Substitutions in an antibody Fv against an Acinetobacter phage protein

Target, an Acinetobacter phage protein or possibly one domain of it: MKIKEGGGMEDNKLEPTEIVRGEMGTWTHPVYSKYMNEHLENEEYVSREEWEKFRNHFGVDVVMFWMESSVNSDDWEIMMDDCDITKWDPIAPNGFFLIDINFSEDDAYAIFARNKYESEVA

Starting Fv: VH: QVQLVQSGAEVKKPGSSVKVSCKASGYKFTSYLIHWVRQAPGQGLEWIGVIDSEDGDTAYNQKFKGRATITADKSTSTAYMELSSLRSEDTAVYYCARSRRFFGDLNRFLSVWGQGTLVTVSS VL: QIQLTQSPSSLSASVGDRVTITCSASSSVDSVYWYQQKPGKAPKAWIYKYGVLASGVPSRFSGSGSGTDYTLTISSLQPEDFATYYCQQDEDDPLTFGGGTKVEIK

Computed backbone of the complex, before any changes:
Amino acid sequence: MKIKEGGGMEDNKLEPTEIVRGEMGTWTHPVYSKYMNEHLENEEYVSREEWEKFRNHFGVDVVMFWMESSVNSDDWEIMMDDCDITKWDPIAPNGFFLIDINFSEDDAYAIFARNKYESEVA
Amino acid sequence: QVQLVQSGAEVKKPGSSVKVSCKASGYKFTSYLIHWVRQAPGQGLEWIGVIDSEDGDTAYNQKFKGRATITADKSTSTAYMELSSLRSEDTAVYYCARSRRFFGDLNRFLSVWGQGTLVTVSS
Amino acid sequence: QIQLTQSPSSLSASVGDRVTITCSASSSVDSVYWYQQKPGKAPKAWIYKYGVLASGVPSRFSGSGSGTDYTLTISSLQPEDFATYYCQQDEDDPLTFGGGTKVEIK
């Protein structure tokens, strides 16, 4: 008789997952969101040191793009005026997957991660 | 329109100082860092340092520490770079450029550049 | 500090040619940025880390590489592409740039 092991998403594993963007086009990866809530309590900004800890913890490379630098100015103005980035479809670099697409105070951004080969972080 | 506009060309004698201005417009000044980069005639690009326009914190290339002073005035959306004890090898075009302030150092892409300020140091 | 060495320092090519320029780092970096500079003008932001093009950059441009070795490729050179290209690292301070590669008309 084969015993079936219970399964669930591992908290230390940052992997591509289904992206279901909200009504305004925002989305945050659940593992990324959990980590940021637990490690950056009461901080408004992610420091260089905190990004290093994040990259080491998950064994990933990270890159981000600002919408203003990614789309033409007319499209940017419309999306920011409407508070709706559903039409922005940022292209992941080769091997990267989306972990955050959201508004900032005066722009919108997308953050991508990629698993490193032979990462030092388990 | 996002723009960085720099002060005009300067001719200086060795041993003197120069102060170059960089006025920002068309964006929220305090959301960006202002970098200073120079280019000697026929040469490549050399980073001098950076200022956080929100809190005034600076970092310098060690080569220029003690001679370069970078400041910012939030009320006029203007950054300044002063280089003292000028020598002939300081002859270059001096550029200001911006990178995004938030998310630490994830992206230090110099997204917008000023037009450059030629500083000539000769006796 | 991390030194970036670009090669070649200059090259001559014809419209329609495939052009590849390289950027080698003195120690490993996570990626490099690229800038385009035309004579008498400031550099322009051109390619983000991991080869993502800045707004308005034509799709004939690409960036690739890992570790210490990076390339910028133009698949079919156009008249407006004749310029000098610089790579940049942000892995460590000071920020450093490659020496540049001038692409000239043949």

The site centers on a target strand carrying Val63, Met64, Phe65 and Trp66. Around it lie Tyr45, Trp51, Pro93 and Phe96, the basic Arg48 and Arg55, and the acidic Glu68, Glu105, Asp106 and Asp107. Initially, heavy CDR-H3 covers target Trp51, Met64 and Trp66, while light CDR-L2 covers Val63, Phe65 and Pro93. Numbering is sequential along each chain, and binder residues are marked heavy or light. All structures and binding effects here are computed, not measured.

1. Heavy asparagine 107 to isoleucine, with light tyrosine 50 to aspartate, is computed to be unfavorable. In the starting design, heavy Asn107 in CDR-H3 hydrogen-bonds to the target Met64 backbone, and light Tyr50 in CDR-L2 rests against target Val63, Pro93, Phe96 and Arg114. The mutant cannot be placed reliably. Removing a hydrogen-bonding amide or putting charge on a largely nonpolar patch could each be responsible.

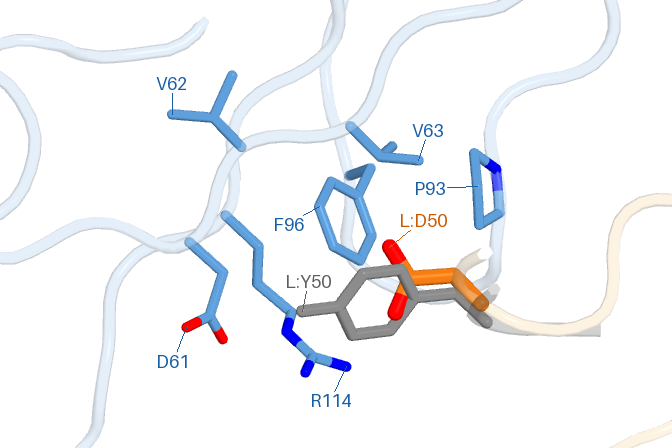
Light tyrosine 50 (gray) to aspartate (orange), overlaid on the earlier pose, with target Val63, Pro93, Phe96 and Arg114 (blue). Only one of the repeated predictions is pictured each time, with dashes for its possible hydrogen bonds; some don't hold up in repeat predictions, and the text doesn't count them.

2. Heavy aspartate 105 to tryptophan is expected to give a weaker binder. This CDR-H3 aspartate lies against target Arg48 and forms a salt bridge that a bulky, neutral indole cannot make. That loss is a plausible cause, though the mutant's placement is too uncertain to show new contacts. The starting design remains the current lead.

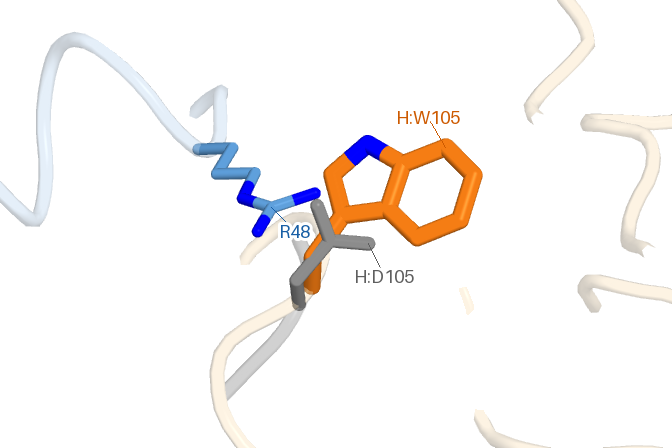
Heavy aspartate 105 to tryptophan, with target Arg48.

3. Heavy asparagine 107 to glutamine, with light valine 52 to isoleucine, is computed to be favorable. The longer glutamine keeps the hydrogen bond to the target Met64 backbone and adds packing against Val63 and Met64. Light Ile52 in CDR-L2 meets target Phe65 and Pro93, as valine does. Elsewhere, heavy Arg100 gains a salt bridge to target Glu68. Slightly larger side chains of unchanged chemistry may fill the interface better, though neither can be credited alone. Both carry forward.

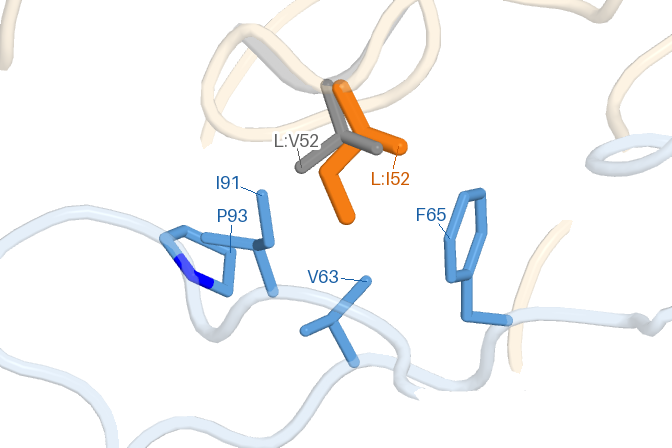
Light valine 52 to isoleucine, with target Val63, Phe65, Ile91 and Pro93.

4. Heavy aspartate 105 to serine, with heavy leucine 106 to phenylalanine, is computed to be roughly neutral. Serine gives up the salt bridge and only grazes target Arg48, while phenylalanine keeps leucine's contact with target Trp51 and adds Met64. Extra packing may offset the lost charge pair, or neither may matter much. The current lead stands.

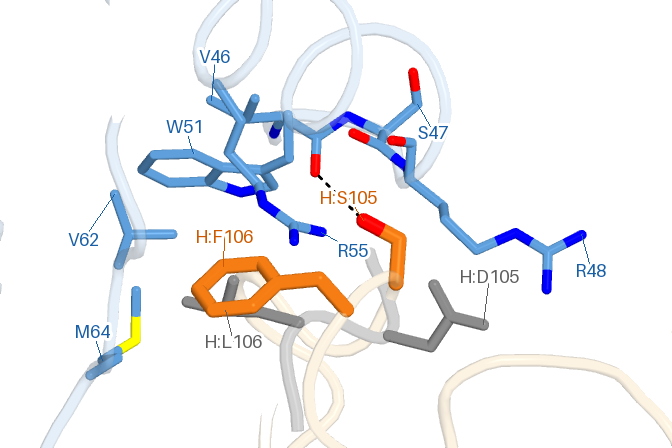
Heavy aspartate 105 to serine and leucine 106 to phenylalanine, with target Arg48, Trp51 and Met64.

5. Heavy leucine 106 to aspartate is expected to give a much stronger binder. Where leucine lies against target Trp51, aspartate contacts Met64 and hydrogen-bonds to Trp66. Neighboring heavy Asp105 gains packing with target Trp51 and a salt bridge to Arg55, although heavy Gln107 loses its hydrogen bond and heavy Arg100 its salt bridge to target Asp106. A short carboxylate may suit the indole NH of Trp66 while letting the loop settle differently. This mutant becomes the current lead.

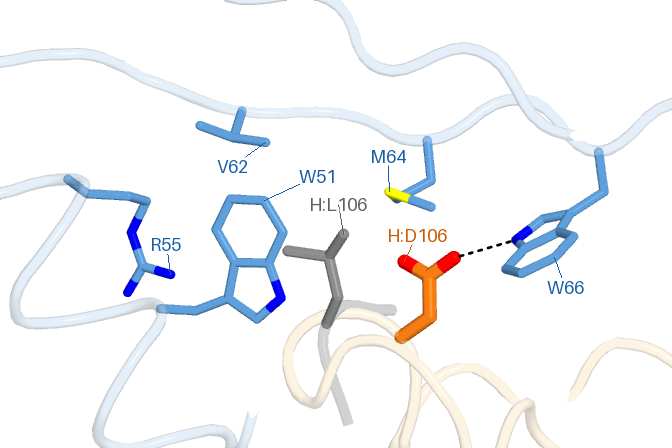
Heavy leucine 106 to aspartate, with target Trp51, Arg55, Met64 and Trp66.

6. Heavy phenylalanine 103 to glycine, with heavy aspartate 105 to tryptophan, is computed to be unfavorable. In the current lead, the CDR-H3 phenyl ring nestles among target Val46, Trp51, Met64, Trp66, Tyr109 and Ile111. In the mutant's shifted pose, glycine makes backbone hydrogen bonds to target Val46 and Arg48, and tryptophan trades the Arg55 salt bridge for a backbone hydrogen bond to Arg48. These bonds apparently cannot replace the lost packing and charge pairing.

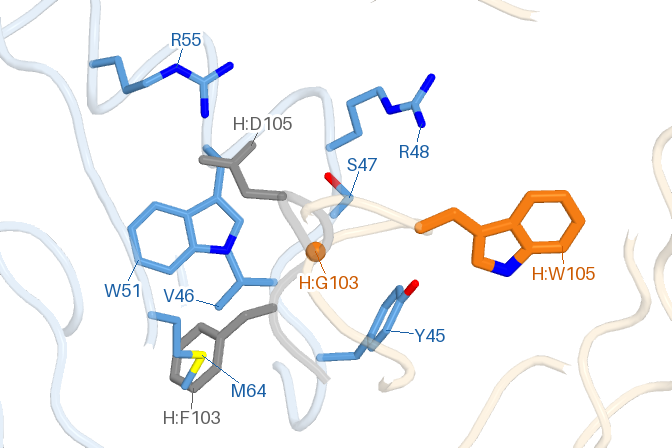
Heavy phenylalanine 103 to glycine and aspartate 105 to tryptophan, with target Val46, Arg48, Trp51 and Arg55.

7. Heavy serine 111 to aspartate leaves predicted binding about the same. This CDR-H3 serine has no consistent target contact, and aspartate only brushes target Ser69, suggesting a peripheral position. The substitution is not kept.

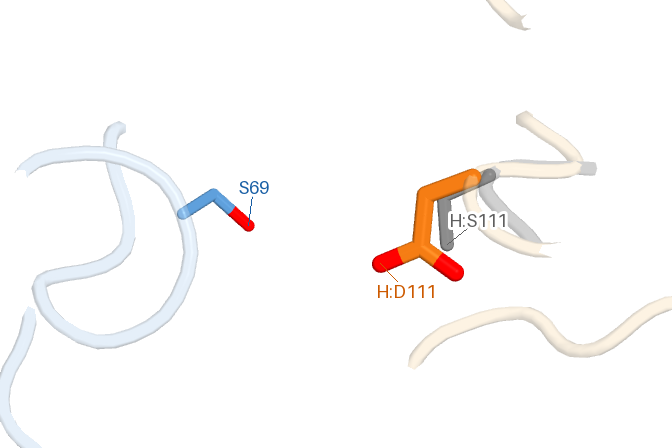
Heavy serine 111 to aspartate, with target Ser69.

8. Heavy arginine 108 to alanine is computed to be strongly unfavorable. The CDR-H3 arginine lies against target Arg48 despite their like charges, whereas alanine makes no lasting contact. The pose shifts, separating heavy Phe102 from target Tyr45 and heavy Phe103 from target Trp51. Arginine's packing, or its support of the loop, probably outweighs any repulsion.

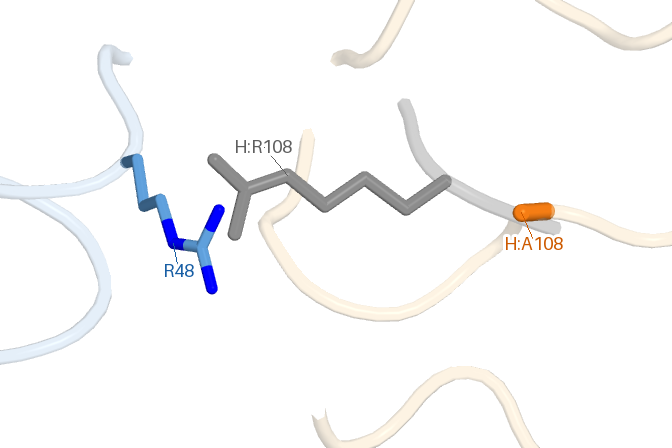
Heavy arginine 108 to alanine, with target Arg48.

9. A stronger binder is expected from heavy tyrosine 32 to phenylalanine with light alanine 54 to isoleucine. The first, in CDR-H1, removes a glancing contact with target Glu68. The second, in CDR-L2, reaches target Phe65, which alanine does not. The pose shifts: heavy Phe102 moves from target Tyr45 to Arg48, heavy Phe103 exchanges Trp51 for Tyr45, and the heavy Gly104 backbone hydrogen-bonds to Trp51. Better nonpolar coverage of Phe65 is a plausible contributor, but the substitutions are not tested separately. Both enter the current lead.

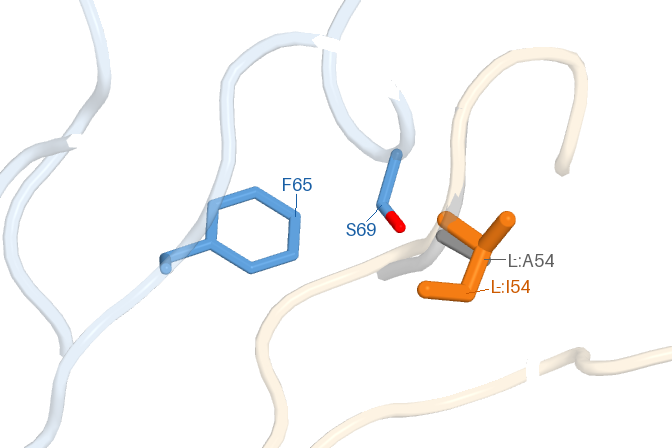
Light alanine 54 to isoleucine, with the earlier binder overlaid on the new pose, beside target Phe65 and Ser69.

10. Heavy phenylalanine 103 to glycine and heavy aspartate 105 to tryptophan, now made in this lead, are computed to be unfavorable. Tryptophan settles against target Trp51 and Arg55, which aspartate only skims here. Glycine, however, keeps just a faint contact with target Met64 in place of the ring's packing against Tyr45, Met64 and Trp66, and the pose moves. Added bulk nearby does not seem to compensate for the missing ring.

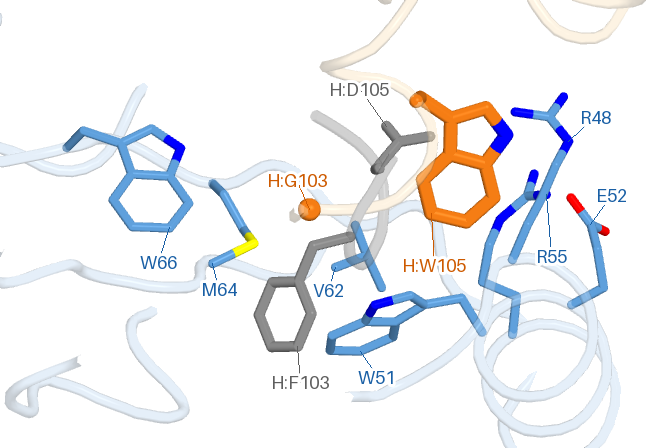
Heavy phenylalanine 103 to glycine and aspartate 105 to tryptophan, with target Trp51, Arg55, Met64 and Trp66.

11. Heavy lysine 28 to threonine, with heavy phenylalanine 103 to glycine, is expected to give a much weaker binder. In CDR-H1, a salt bridge to target Glu105 gives way to packing and a hydrogen bond with target Asp106. Glycine again forfeits the ring's contacts, scarcely reaching target Trp51 and Met64. Both losses may contribute.

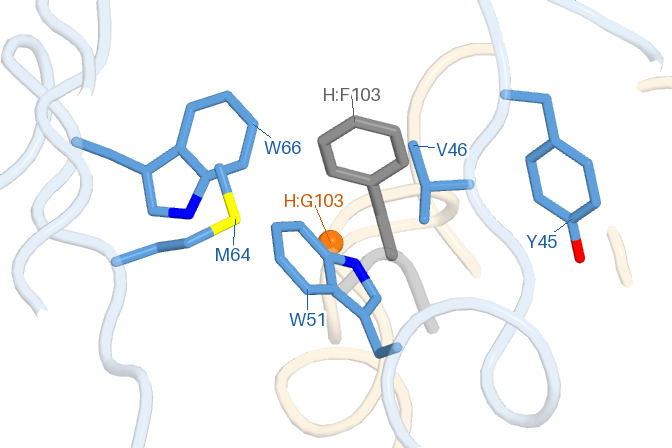
Heavy phenylalanine 103 to glycine, with target Tyr45, Trp51, Met64 and Trp66.

12. Light valine 29 to isoleucine is computed to be about neutral. Neither side chain at this CDR-L1 position engages the target consistently, so the extra methylene probably has little to add. The current lead is unchanged.

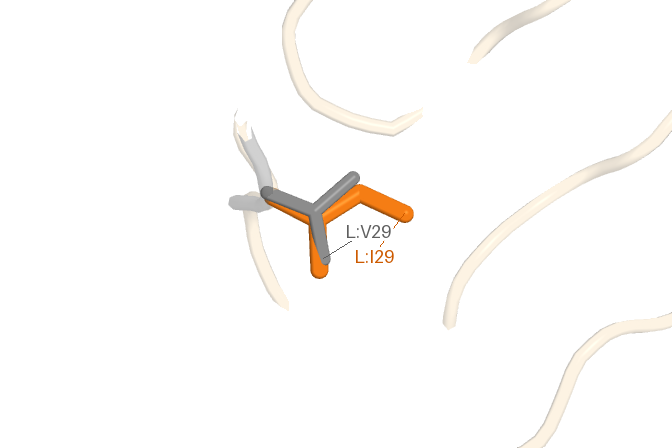
Light valine 29 to isoleucine, with no target residue near enough to draw.

13. Heavy phenylalanine 103 to methionine, with heavy glutamine 107 to tryptophan, is computed to be strongly unfavorable. Methionine retains target Met64 but loses Tyr45 and Trp66, suggesting that a flexible chain matches these aromatic neighbors less well than a ring. Neither residue at heavy 107 holds a target contact here, so direct contacts do not reveal tryptophan's share. Framework residue light Tyr48 also loses its hydrogen bond to the target Met64 backbone.

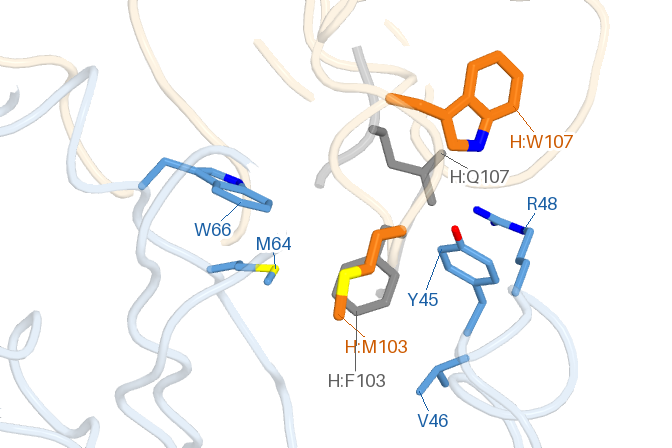
Heavy phenylalanine 103 to methionine and glutamine 107 to tryptophan, with target Tyr45, Met64 and Trp66.

14. Heavy phenylalanine 103 to glycine, with light isoleucine 52 to valine, is expected to yield a much weaker binder. Glycine replaces the ring's packing with a marginal touch on target Trp51. Valine keeps target Phe65 and Pro93 but loses Val63, which isoleucine reaches in the current lead. Light Tyr48 also loses its hydrogen bond to target Met64 and its packing with Phe65. Thinning the nonpolar contacts of both chains may explain the large effect.

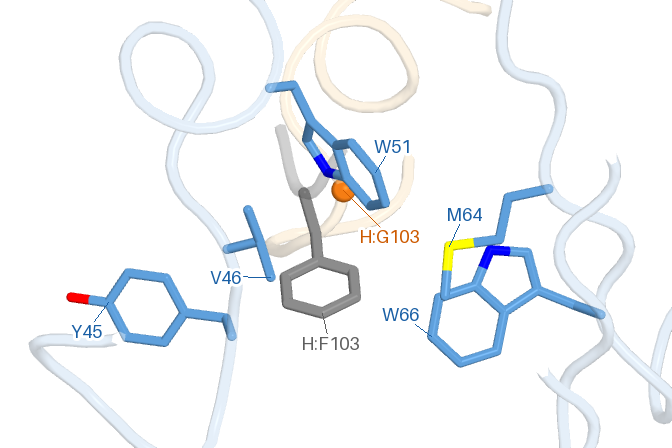
Heavy phenylalanine 103 to glycine, with target Tyr45, Val46, Trp51, Met64 and Trp66.

The best design is mutant 9, expected to be a much stronger binder than the start. It carries heavy Phe32, Asp106 and Gln107 with light Ile52 and Ile54, and its interface is predicted with confidence.

Final Fv: VH: QVQLVQSGAEVKKPGSSVKVSCKASGYKFTSFLIHWVRQAPGQGLEWIGVIDSEDGDTAYNQKFKGRATITADKSTSTAYMELSSLRSEDTAVYYCARSRRFFGDDQRFLSVWGQGTLVTVSS VL: QIQLTQSPSSLSASVGDRVTITCSASSSVDSVYWYQQKPGKAPKAWIYKYGILISGVPSRFSGSGSGTDYTLTISSLQPEDFATYYCQQDEDDPLTFGGGTKVEIK

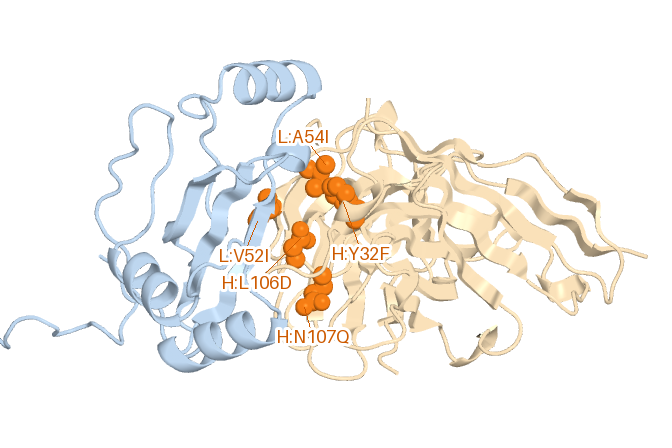
The final complex, with the target pale blue, the binder pale orange and side chains that differ from the start as orange spheres.

For this target, the predictions favor covering the nonpolar strand with both chains. Heavy 103 appears to need an aromatic ring against target Tyr45, Met64 and Trp66: every mutant replacing it fares worse, although each carries a second substitution. Light Tyr48, Tyr50, Ile52 and Ile54 supply aromatic and branched side chains over target Val63, Phe65 and Pro93. Around this core, heavy Lys28, Arg98 and Arg100 provide positive charge for target Glu105, Glu68 and Asp107, and light Ser55 hydrogen-bonds to the target backbone.

The predictions also favor aspartate over leucine at heavy 106 and arginine over alanine at heavy 108. Both effects are large and isolated, yet neither residue is a principal contact in the final pose, so they may act through loop shape. The choices to avoid are tryptophan at heavy 105, trimming heavy Arg108 merely because it faces a like charge and, on the evidence of paired substitutions only, glycine or methionine at heavy 103, bulky nonpolar residues at heavy 107 and aspartate at light 50.